Nanobody edits against a Sphingomonadales WYL domain-containing protein

A loop glutamate lies at the center of this site on a WYL domain-containing protein from Sphingomonadales, and the starting nanobody surrounds it with an arginine, a lysine, a serine and a tyrosine. All structures and binding effects described here are computed, and none has been measured.

Target sequence: MLFENDNGAETALREGIARKRCVSAVYNKRTVIVAPHQMFERHGDLFVRGVTVEIDGQKPREAKMGTFKLAGLKDVEITRKLFRPQADLLAAAEPHAADNVLTAVS

Starting nanobody: QVQLVESGGGSAQPGGSLRLSCAVSGSIPYIYSMGWFRQAPGKQRELVARINPILGTINYADSVKGRFTISRDNGWNTVYLQSNSLKPEDSAVYYCNVKGWGGDSEPIRKYWGQGTQVTVSS

This is the structural model for those sequences.
Amino acid sequence: MLFENDNGAETALREGIARKRCVSAVYNKRTVIVAPHQMFERHGDLFVRGVTVEIDGQKPREAKMGTFKLAGLKDVEITRKLFRPQADLLAAAEPHAADNVLTAVS
Amino acid sequence: QVQLVESGGGSAQPGGSLRLSCAVSGSIPYIYSMGWFRQAPGKQRELVARINPILGTINYADSVKGRFTISRDNGWNTVYLQSNSLKPEDSAVYYCNVKGWGGDSEPIRKYWGQGTQVTVSS
């Protein structure tokens, strides 16, 4: 069930990357807070690489760069929570040759 | 301690209007979402309308676009839902929802009101 007019998930994530602010989303029925680092397109689908900083109010044990398909995220909303880019984690995720990077943290 | 209290529910005839209010008591210093959800018997809770105060964006469920209007006061202490052209399908318990922080060391939290019943006669 999507509630956003113009794919507001993309807008919130692009602004989160540009402003270095975490976004809130629902993923697999759990509320996640993600620090979005990079948005890319692969074969017509939009993805974001980001570090999950909370899952249902709990911090993960280790920082990990994950990849999220935008279509799998619900209730995406930018928050006020700032993050510092983790450039080494992003570099370790290495773009696939088919990835078309649209924007990333600078 | 944060409390959300809805008011303005009740009965309406088809085509009528109701104005829902949600008063926020207590302090949530970092609000990033304010809005309304609803739940009819036997159905899942669904988004009706929300505001993101950081981007100033407003989102409506397709089923209420053009009929419902969300708004808020300048201090973000009250959020409203002006519900026009009501239909029997709008009958549900309406819940106010706020997402934000309770303090610097607290995780992100969702706050819910107790709900207010809207009943539109068929």
């Amino acid at each position: 069930m999507l509630f956003e007019n113009d794919n507001g998930a993309e807008t919130a994530l692009r602004e989160g990357i540009a402003r270095k602010r975490c976004v809130s989303a629902v993923y697999n029925k759990r509320t996640v807070i993600v620090a979005p680092h990079q948005m890319f397109e692969r074969h017509g689908d939009l993805f974001v690489r980001g570090v999950t900083v909370e899952i249902d109010g709990q911090k993960p044990r280790e920082a990990k760069m994950g990849t999220f398909k935008l279509a799998g995220l619900k209730d995406v909303e930018i928050t006020r929570k700032l993050f510092r880019p983790q450039a080494d984690l992003l570099a370790a995720a290495e773009p696939h040759a088919a990835d078309n990077v649209l924007t990333a943290v600078s | 301690q944060v409390q959300l209290v809805e008011s303005g529910g009740g009965s309406a005839q088809p085509g009528g209007s109701l104005r829902l209010s949600c008063a926020v008591s207590g302090s949530i210093p970092y609000i990033y979402s304010m809005g309304w959800f609803r739940q009819a018997p036997g159905k899942q809770r669904e988004l009706v309308a929300r505001i993101n105060p950081i981007l100033g964006t407003i989102n409506y469920a397709d089923s209420v676009k053009g009929r419902f209007t969300i708004s808020r006061d300048n201090g973000w202490n009250t959020v409203y839902l002006q519900s026009n052209s009501l239909k029997p399908e709008d009958s549900a318990v309406y819940y106010c929802n706020v997402k934000g922080w309770g303090g610097d060391s607290e995780p992100i939290r969702k706050y819910w009101g107790q709900g207010t019943q809207v009943t539109v006669s068929s």

Numbering is sequential along each chain and follows no antibody scheme. The central glutamate is target E77, in a loop running from D75 to K81. The binder's CDR1 and CDR2 lie along this loop, while CDR3 also reaches target T31, I33, E54 and G57. Each step edits the binder and is compared with the template, the best design so far.

Step 1 makes Y32A in CDR1 and N52Y in CDR2, and ranks far lower. Binder Y32 hydrogen-bonds to target S24 and packs against S24, E77, I78 and T79, while N52 hydrogen-bonds to the backbone of target I78. The variant cannot be placed reliably. Removing a broad ring or crowding a small polar site could each be responsible.

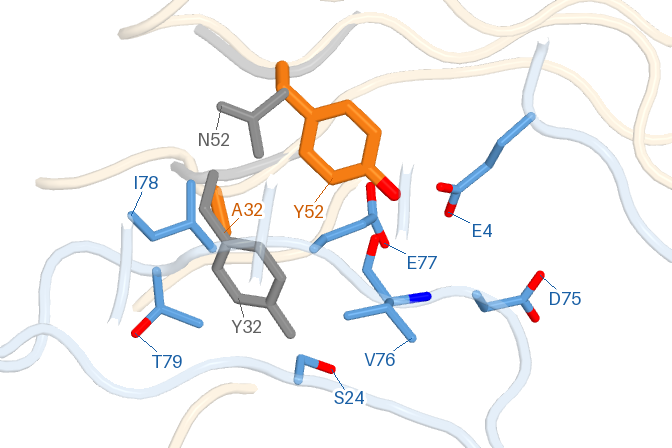
Y32A and N52Y laid onto the template's pose near target S24 and E77 to T79, with old side chains gray, new ones orange and target residues blue. The close-ups each come from a single predicted structure, whose polar contacts are dashed; only those that persist from model to model count as bonds in the text.

Step 2, S33G in CDR1 with I108V in CDR3, underperforms in silico and has no dependable pose. Glycine lacks the hydroxyl that binder S33 offers target E77. Valine shortens binder I108, which rests on target I33 and makes a backbone hydrogen bond to target E54. Either loss may matter.

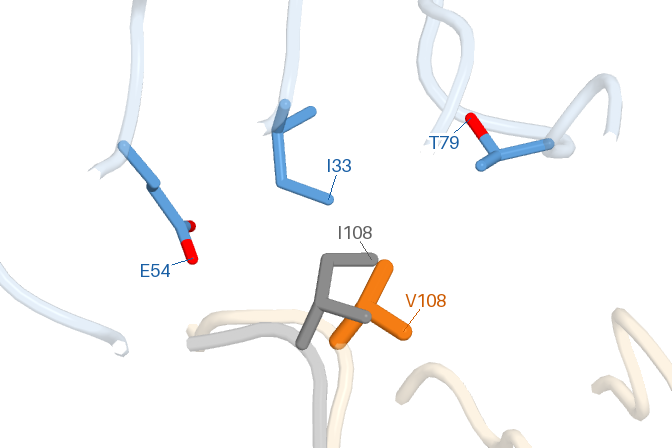
I108V laid onto the template's pose beside target I33, E54 and T79.

Step 3 combines Y30S in CDR1 with I108L and is far superior by the score. Binder Y30 packs against target R80, whereas serine only grazes it. Leucine keeps the backbone bond to target E54 but gives up packing on target I33. These losses do not explain the gain, although the neighbors change too: binder I31 now makes a backbone hydrogen bond to target R80, and binder W101 extends from target K81 to I33, T79 and E54. The loops may settle better, but neither edit can be credited alone. Both enter the template.

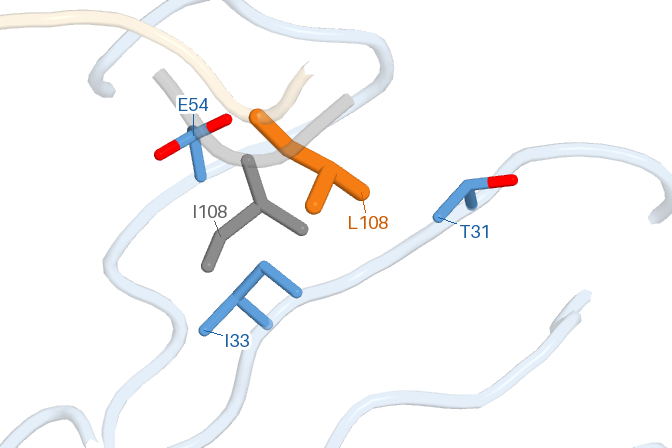
I108L beside target T31, I33 and E54.

Step 4 tries L108Q and K110Y, both in CDR3, and ranks lower. Glutamine retains the backbone bond to target E54 and adds packing on target I33. Tyrosine hardly reaches target T31, to which binder K110 hydrogen-bonds. That lost bond is a plausible cost, and the added packing does not rescue the pair.

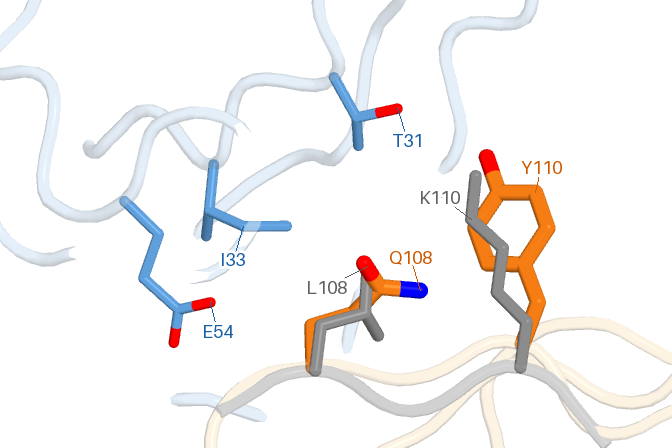
L108Q and K110Y near target T31, I33 and E54.

Step 5, I31D in CDR1 with L108P, is predicted to be highly damaging. Both original residues bond through their backbones, binder I31 to target R80 and binder L108 to target E54. No trustworthy pose emerges. Proline has no amide hydrogen and restricts the backbone, while aspartate puts a charge in place of a hydrophobic group, so either could unsettle its loop.

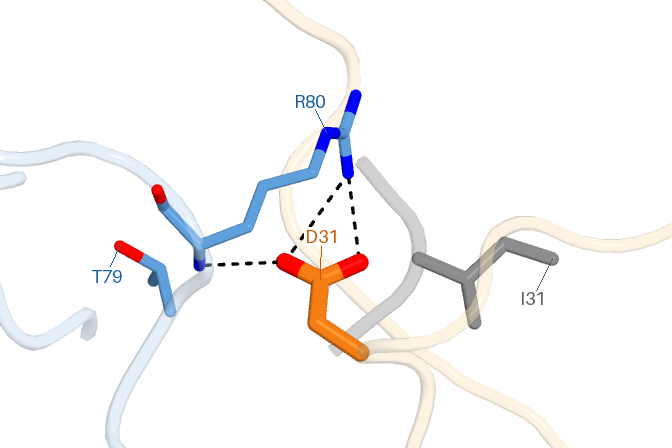
I31D near target T79 and R80.

Step 6 pairs Y32M with P53V in CDR2, and the result is far inferior by the score. Methionine still packs against target S24, E77 and T79 but lacks the tyrosine's hydrogen bond to S24. Valine loses the proline's faint touch on target R80. The pose shifts, breaking binder I31's bond to R80 and binder W101's contacts with target I33 and E54. The cost appears to spread well beyond the edited positions.

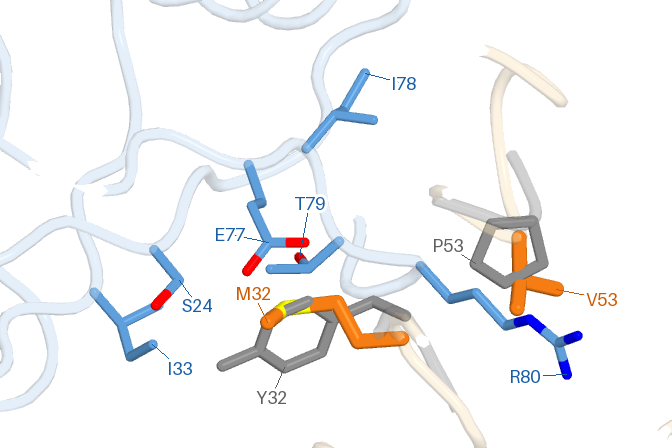
Y32M and P53V with target S24, I33 and E77 to R80.

With L55F in CDR2 and K110R, step 7 ranks far lower. Binder L55 packs between target E15 and I78. The larger phenylalanine keeps I78 but trades E15 for target R19 and R21, while arginine preserves the bond to target T31. The binder shifts, with W101 gaining target C22 and V53 and binder I54 losing target I78. The ring may be too bulky for the leucine's place, though it is not tested alone.

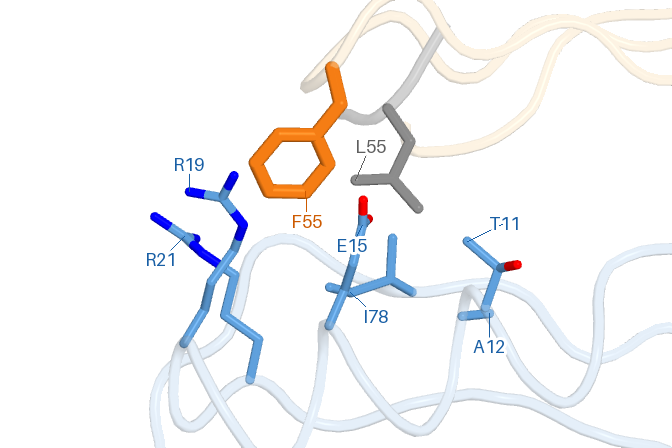
L55F near target E15, R19, R21 and I78.

Step 8 brings R50K in CDR2 and W101E in CDR3, and underperforms in silico. Binder R50 forms salt bridges with both target D75 and E77, but lysine, with its smaller charged group, holds only E77. Glutamate keeps the tryptophan's packing on target K81 while losing I33, T79 and the hydrogen bond to E54. Binder L108 picks up target I33, and binder Y32 loses its bond to target S24. Both edits seem to shrink side chains that span several partners.

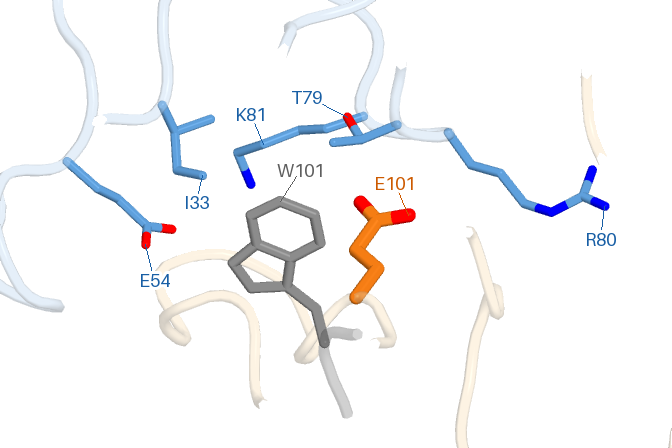
W101E among target I33, E54, T79 and K81.

In step 9, P29K in CDR1 and S105R in CDR3 are predicted to be very damaging. Binder P29 only brushes target R80, as binder S105 does target K59, so the old contacts explain little and the new pose is uncertain. Each edit puts a positive charge near another, and repulsion or a changed loop shape could be the cause.

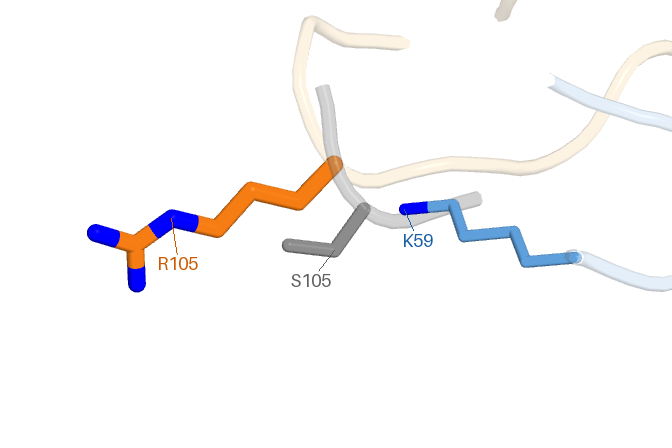
S105R laid onto the template's pose near target K59.

Step 10, I31V with Y32I, is predicted to be tolerated, ranking about level with the template. Valine loses the backbone bond to target R80, and isoleucine keeps only target T79 among the tyrosine's partners. In a shifted pose, binder K99 loses its salt bridge to target E77. However, binder S33 packs against E77, and binder R50 gains hydrogen bonds to the backbones of target N7 and V76, which may compensate. The template is unchanged.

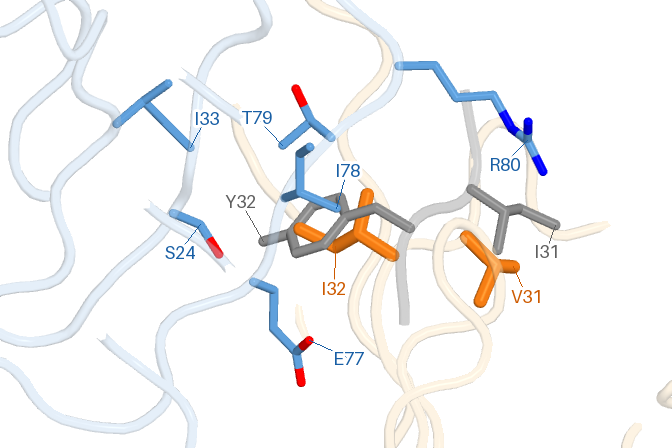
Y32I and I31V with target S24, I33 and E77 to R80.

Step 11 makes I54V in CDR2 and L108R, and scores as far inferior. Binder I54 packs along target I78, T79 and R80, and L108 bonds to target E54 through its backbone. The variant finds no reliable pose. Valine removes just one carbon, so the long, charged arginine looks the larger disturbance, but the pair cannot settle that.

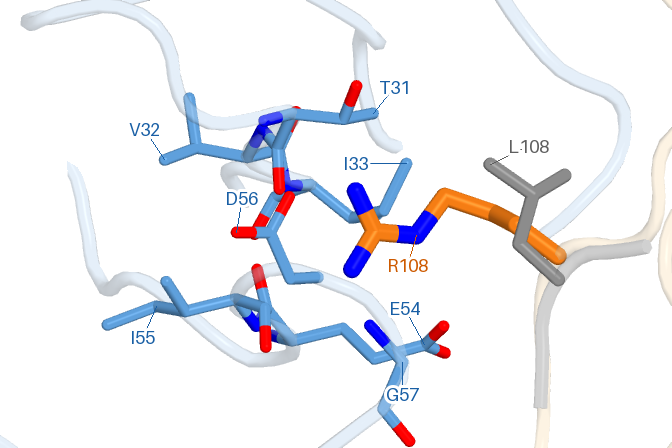
L108R laid onto the template's pose near target T31, I33, E54 and G57.

Step 12, Y32W with S33R, underperforms badly in silico. The binder's tyrosine and serine hydrogen-bond to target S24 and E77, respectively, and their replacements leave the placement uncertain. Enlarging two adjacent residues at the center of the interface may overcrowd it, even though arginine complements E77 in charge.

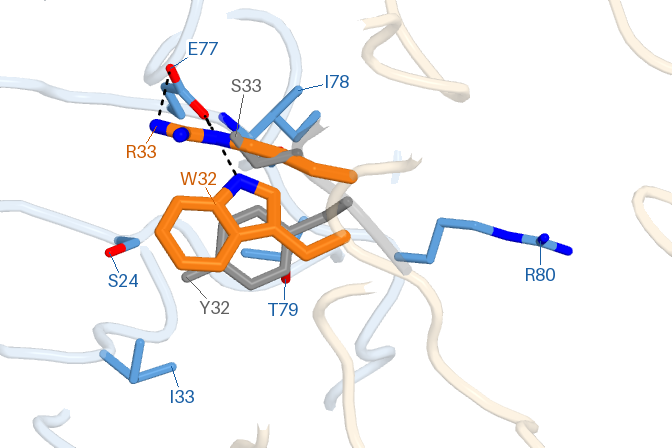
Y32W and S33R with target S24, I33 and E77 to R80.

Step 13 combines P29Y and Y32V and ranks far lower. The new tyrosine lacks even the proline's light touch on target R80. Valine packs against target E77 and T79 but leaves S24. Binder N52 gains a hydrogen bond to E77 and binder K99 one to S24, yet binder S33 and K99 lose their polar links to E77, and binder I31 its bond to R80. The rearranged network seems a poor substitute.

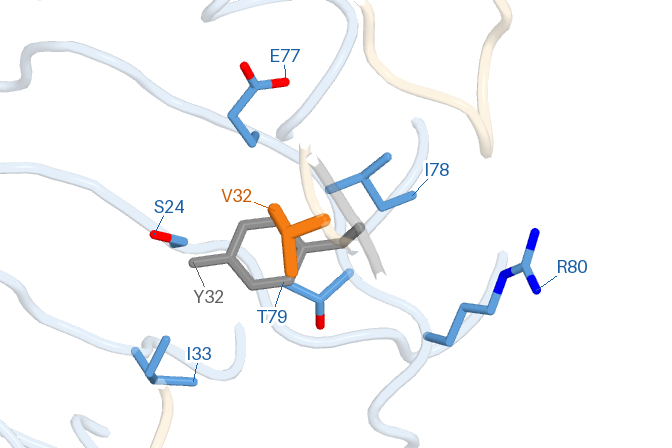
Y32V with target S24, I33 and E77 to R80.

For step 14, L55H and L108W, the prediction is severe damage. Histidine puts a polar ring where binder L55 packs against target E15 and I78. Tryptophan adds considerable bulk where binder L108's backbone meets target E54. With no credible pose, poor fit at either site remains only a possibility.

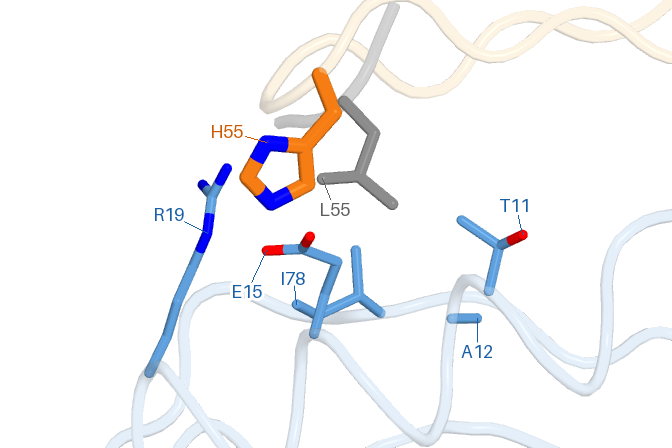
L55H laid onto the template's pose near target A12, E15, R19 and I78.

Step 15, P29S with I54V, is far inferior by the score and cannot be placed with confidence. Valine trims the binder side chain lying on target I78 to R80, and serine replaces a proline that scarcely meets R80. Every pair that replaces binder P29 has ranked far lower, suggesting that its ring helps shape CDR1.

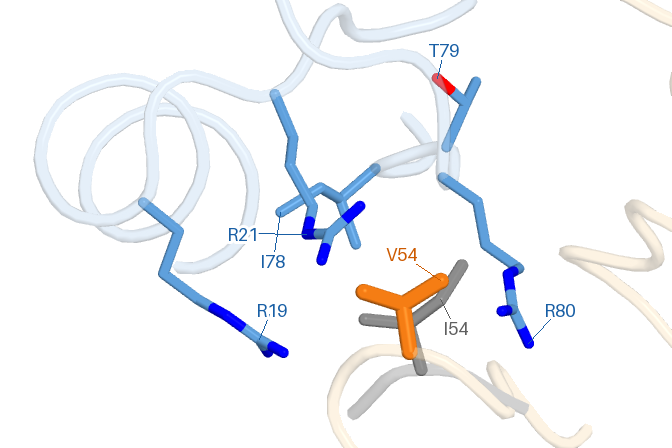
I54V near target R19, R21 and I78 to R80.

Step 16 introduces L55R and W101M and ranks far lower, without a dependable pose. Arginine might seem suited to target E15, but binder L55 also packs against the hydrophobic target I78. Methionine cannot reproduce binder W101's flat surface over target I33, T79 and K81, or its hydrogen bond to E54. Both changes could weaken the fit.

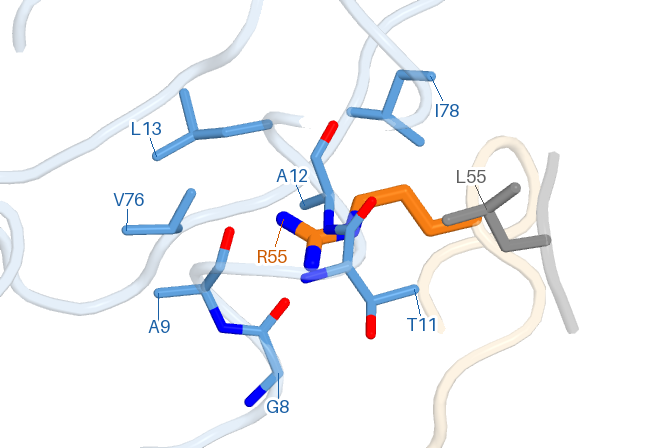
L55R laid onto the template's pose near target T11, A12, V76 and I78.

Step 17, S33G with I54N, underperforms by a wide margin in silico. Glycine again removes the hydroxyl that bonds to target E77, and asparagine puts a polar amide where isoleucine packs along target I78 to R80. The pose is unresolved, so these remain possible causes only.

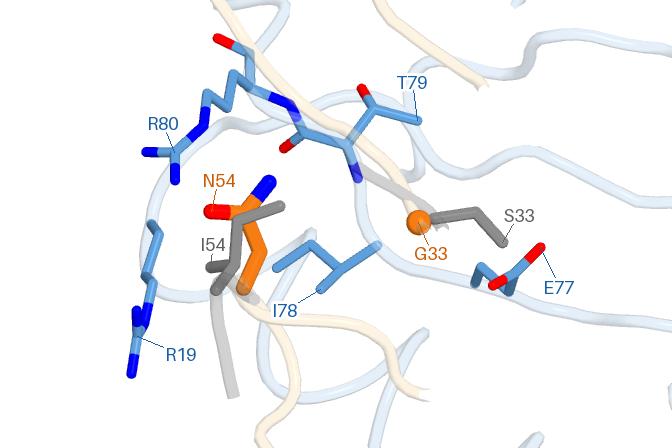
I54N and S33G near target R19 and E77 to R80.

Step 18 pairs P53S with I54V and is predicted to be advantageous. Binder P53 barely reaches target R80, but serine hydrogen-bonds to it through both backbone and side chain. Valine maintains the packing on target I78, T79 and R80. Since I54V also appears in two much poorer variants, the serine's bonds are the likelier source of the gain, although P53S is never tested alone. Both edits join the template.

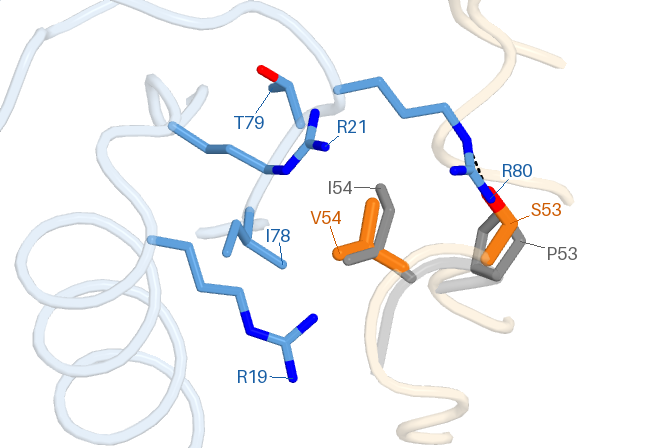
I54V and P53S near target R19, R21 and I78 to R80.

Step 19 makes S33R and T57D, the latter in CDR2, and ranks lower. Arginine replaces the serine's hydrogen bond to target E77 with packing and a salt bridge. Neither threonine nor aspartate at binder position 57 holds a steady contact. Meanwhile, binder R50 loses its salt bridge to target D75, and binder K110 its bond to target T31. A further positive charge at E77 may disturb the arrangement already there.

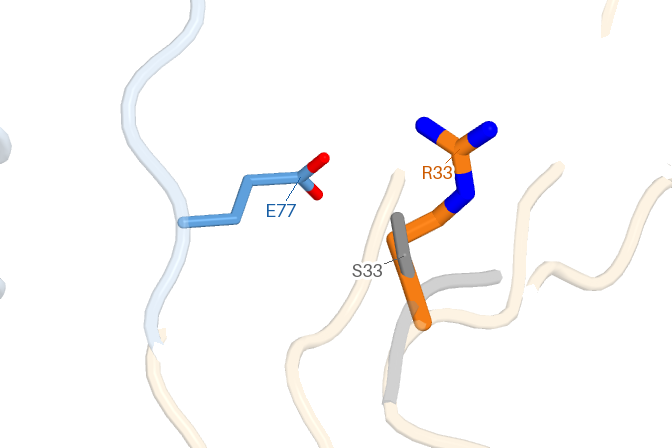
S33R beside target E77.

The best design is the template from step 18, carrying Y30S, P53S, I54V and I108L. It ranks far higher than the start, and its interface is predicted with confidence.

Final nanobody: QVQLVESGGGSAQPGGSLRLSCAVSGSIPSIYSMGWFRQAPGKQRELVARINSVLGTINYADSVKGRFTISRDNGWNTVYLQSNSLKPEDSAVYYCNVKGWGGDSEPLRKYWGQGTQVTVSS

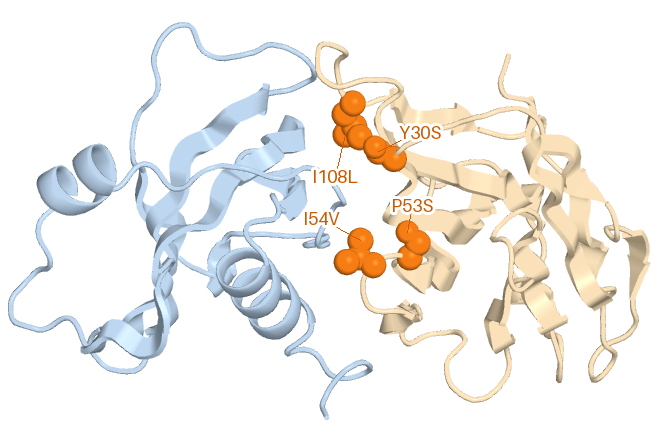
The final complex, with the target pale blue, the binder pale orange and side chains that differ from the start as orange spheres.

The predictions favor a binder that follows the target loop from D75 to K81, although paired edits leave each position's share uncertain. At the acidic end, they favor binder R50 spanning target D75 and E77, with K99 and a small hydroxyl at position 33 also meeting E77. Binder Y32 links target S24 to this loop, and only isoleucine, alongside I31V, replaces it without predicted loss. Further along, binder N52 bonds to the backbone of target I78, aliphatic side chains at binder 54 and 55 cover I78, and binder S53 and the I31 backbone bond to target R80.

In CDR3, the favored arrangement has W101 spanning target I33, E54, T79 and K81, leucine at 108 with its backbone bonded to target E54, and K110 bonded to target T31. Elsewhere in the binder, the predictions favor serine at 30 and keeping P29. They argue against glycine or arginine at 33, rings or a charge at 55, smaller replacements for W101, and proline or very large residues at 108.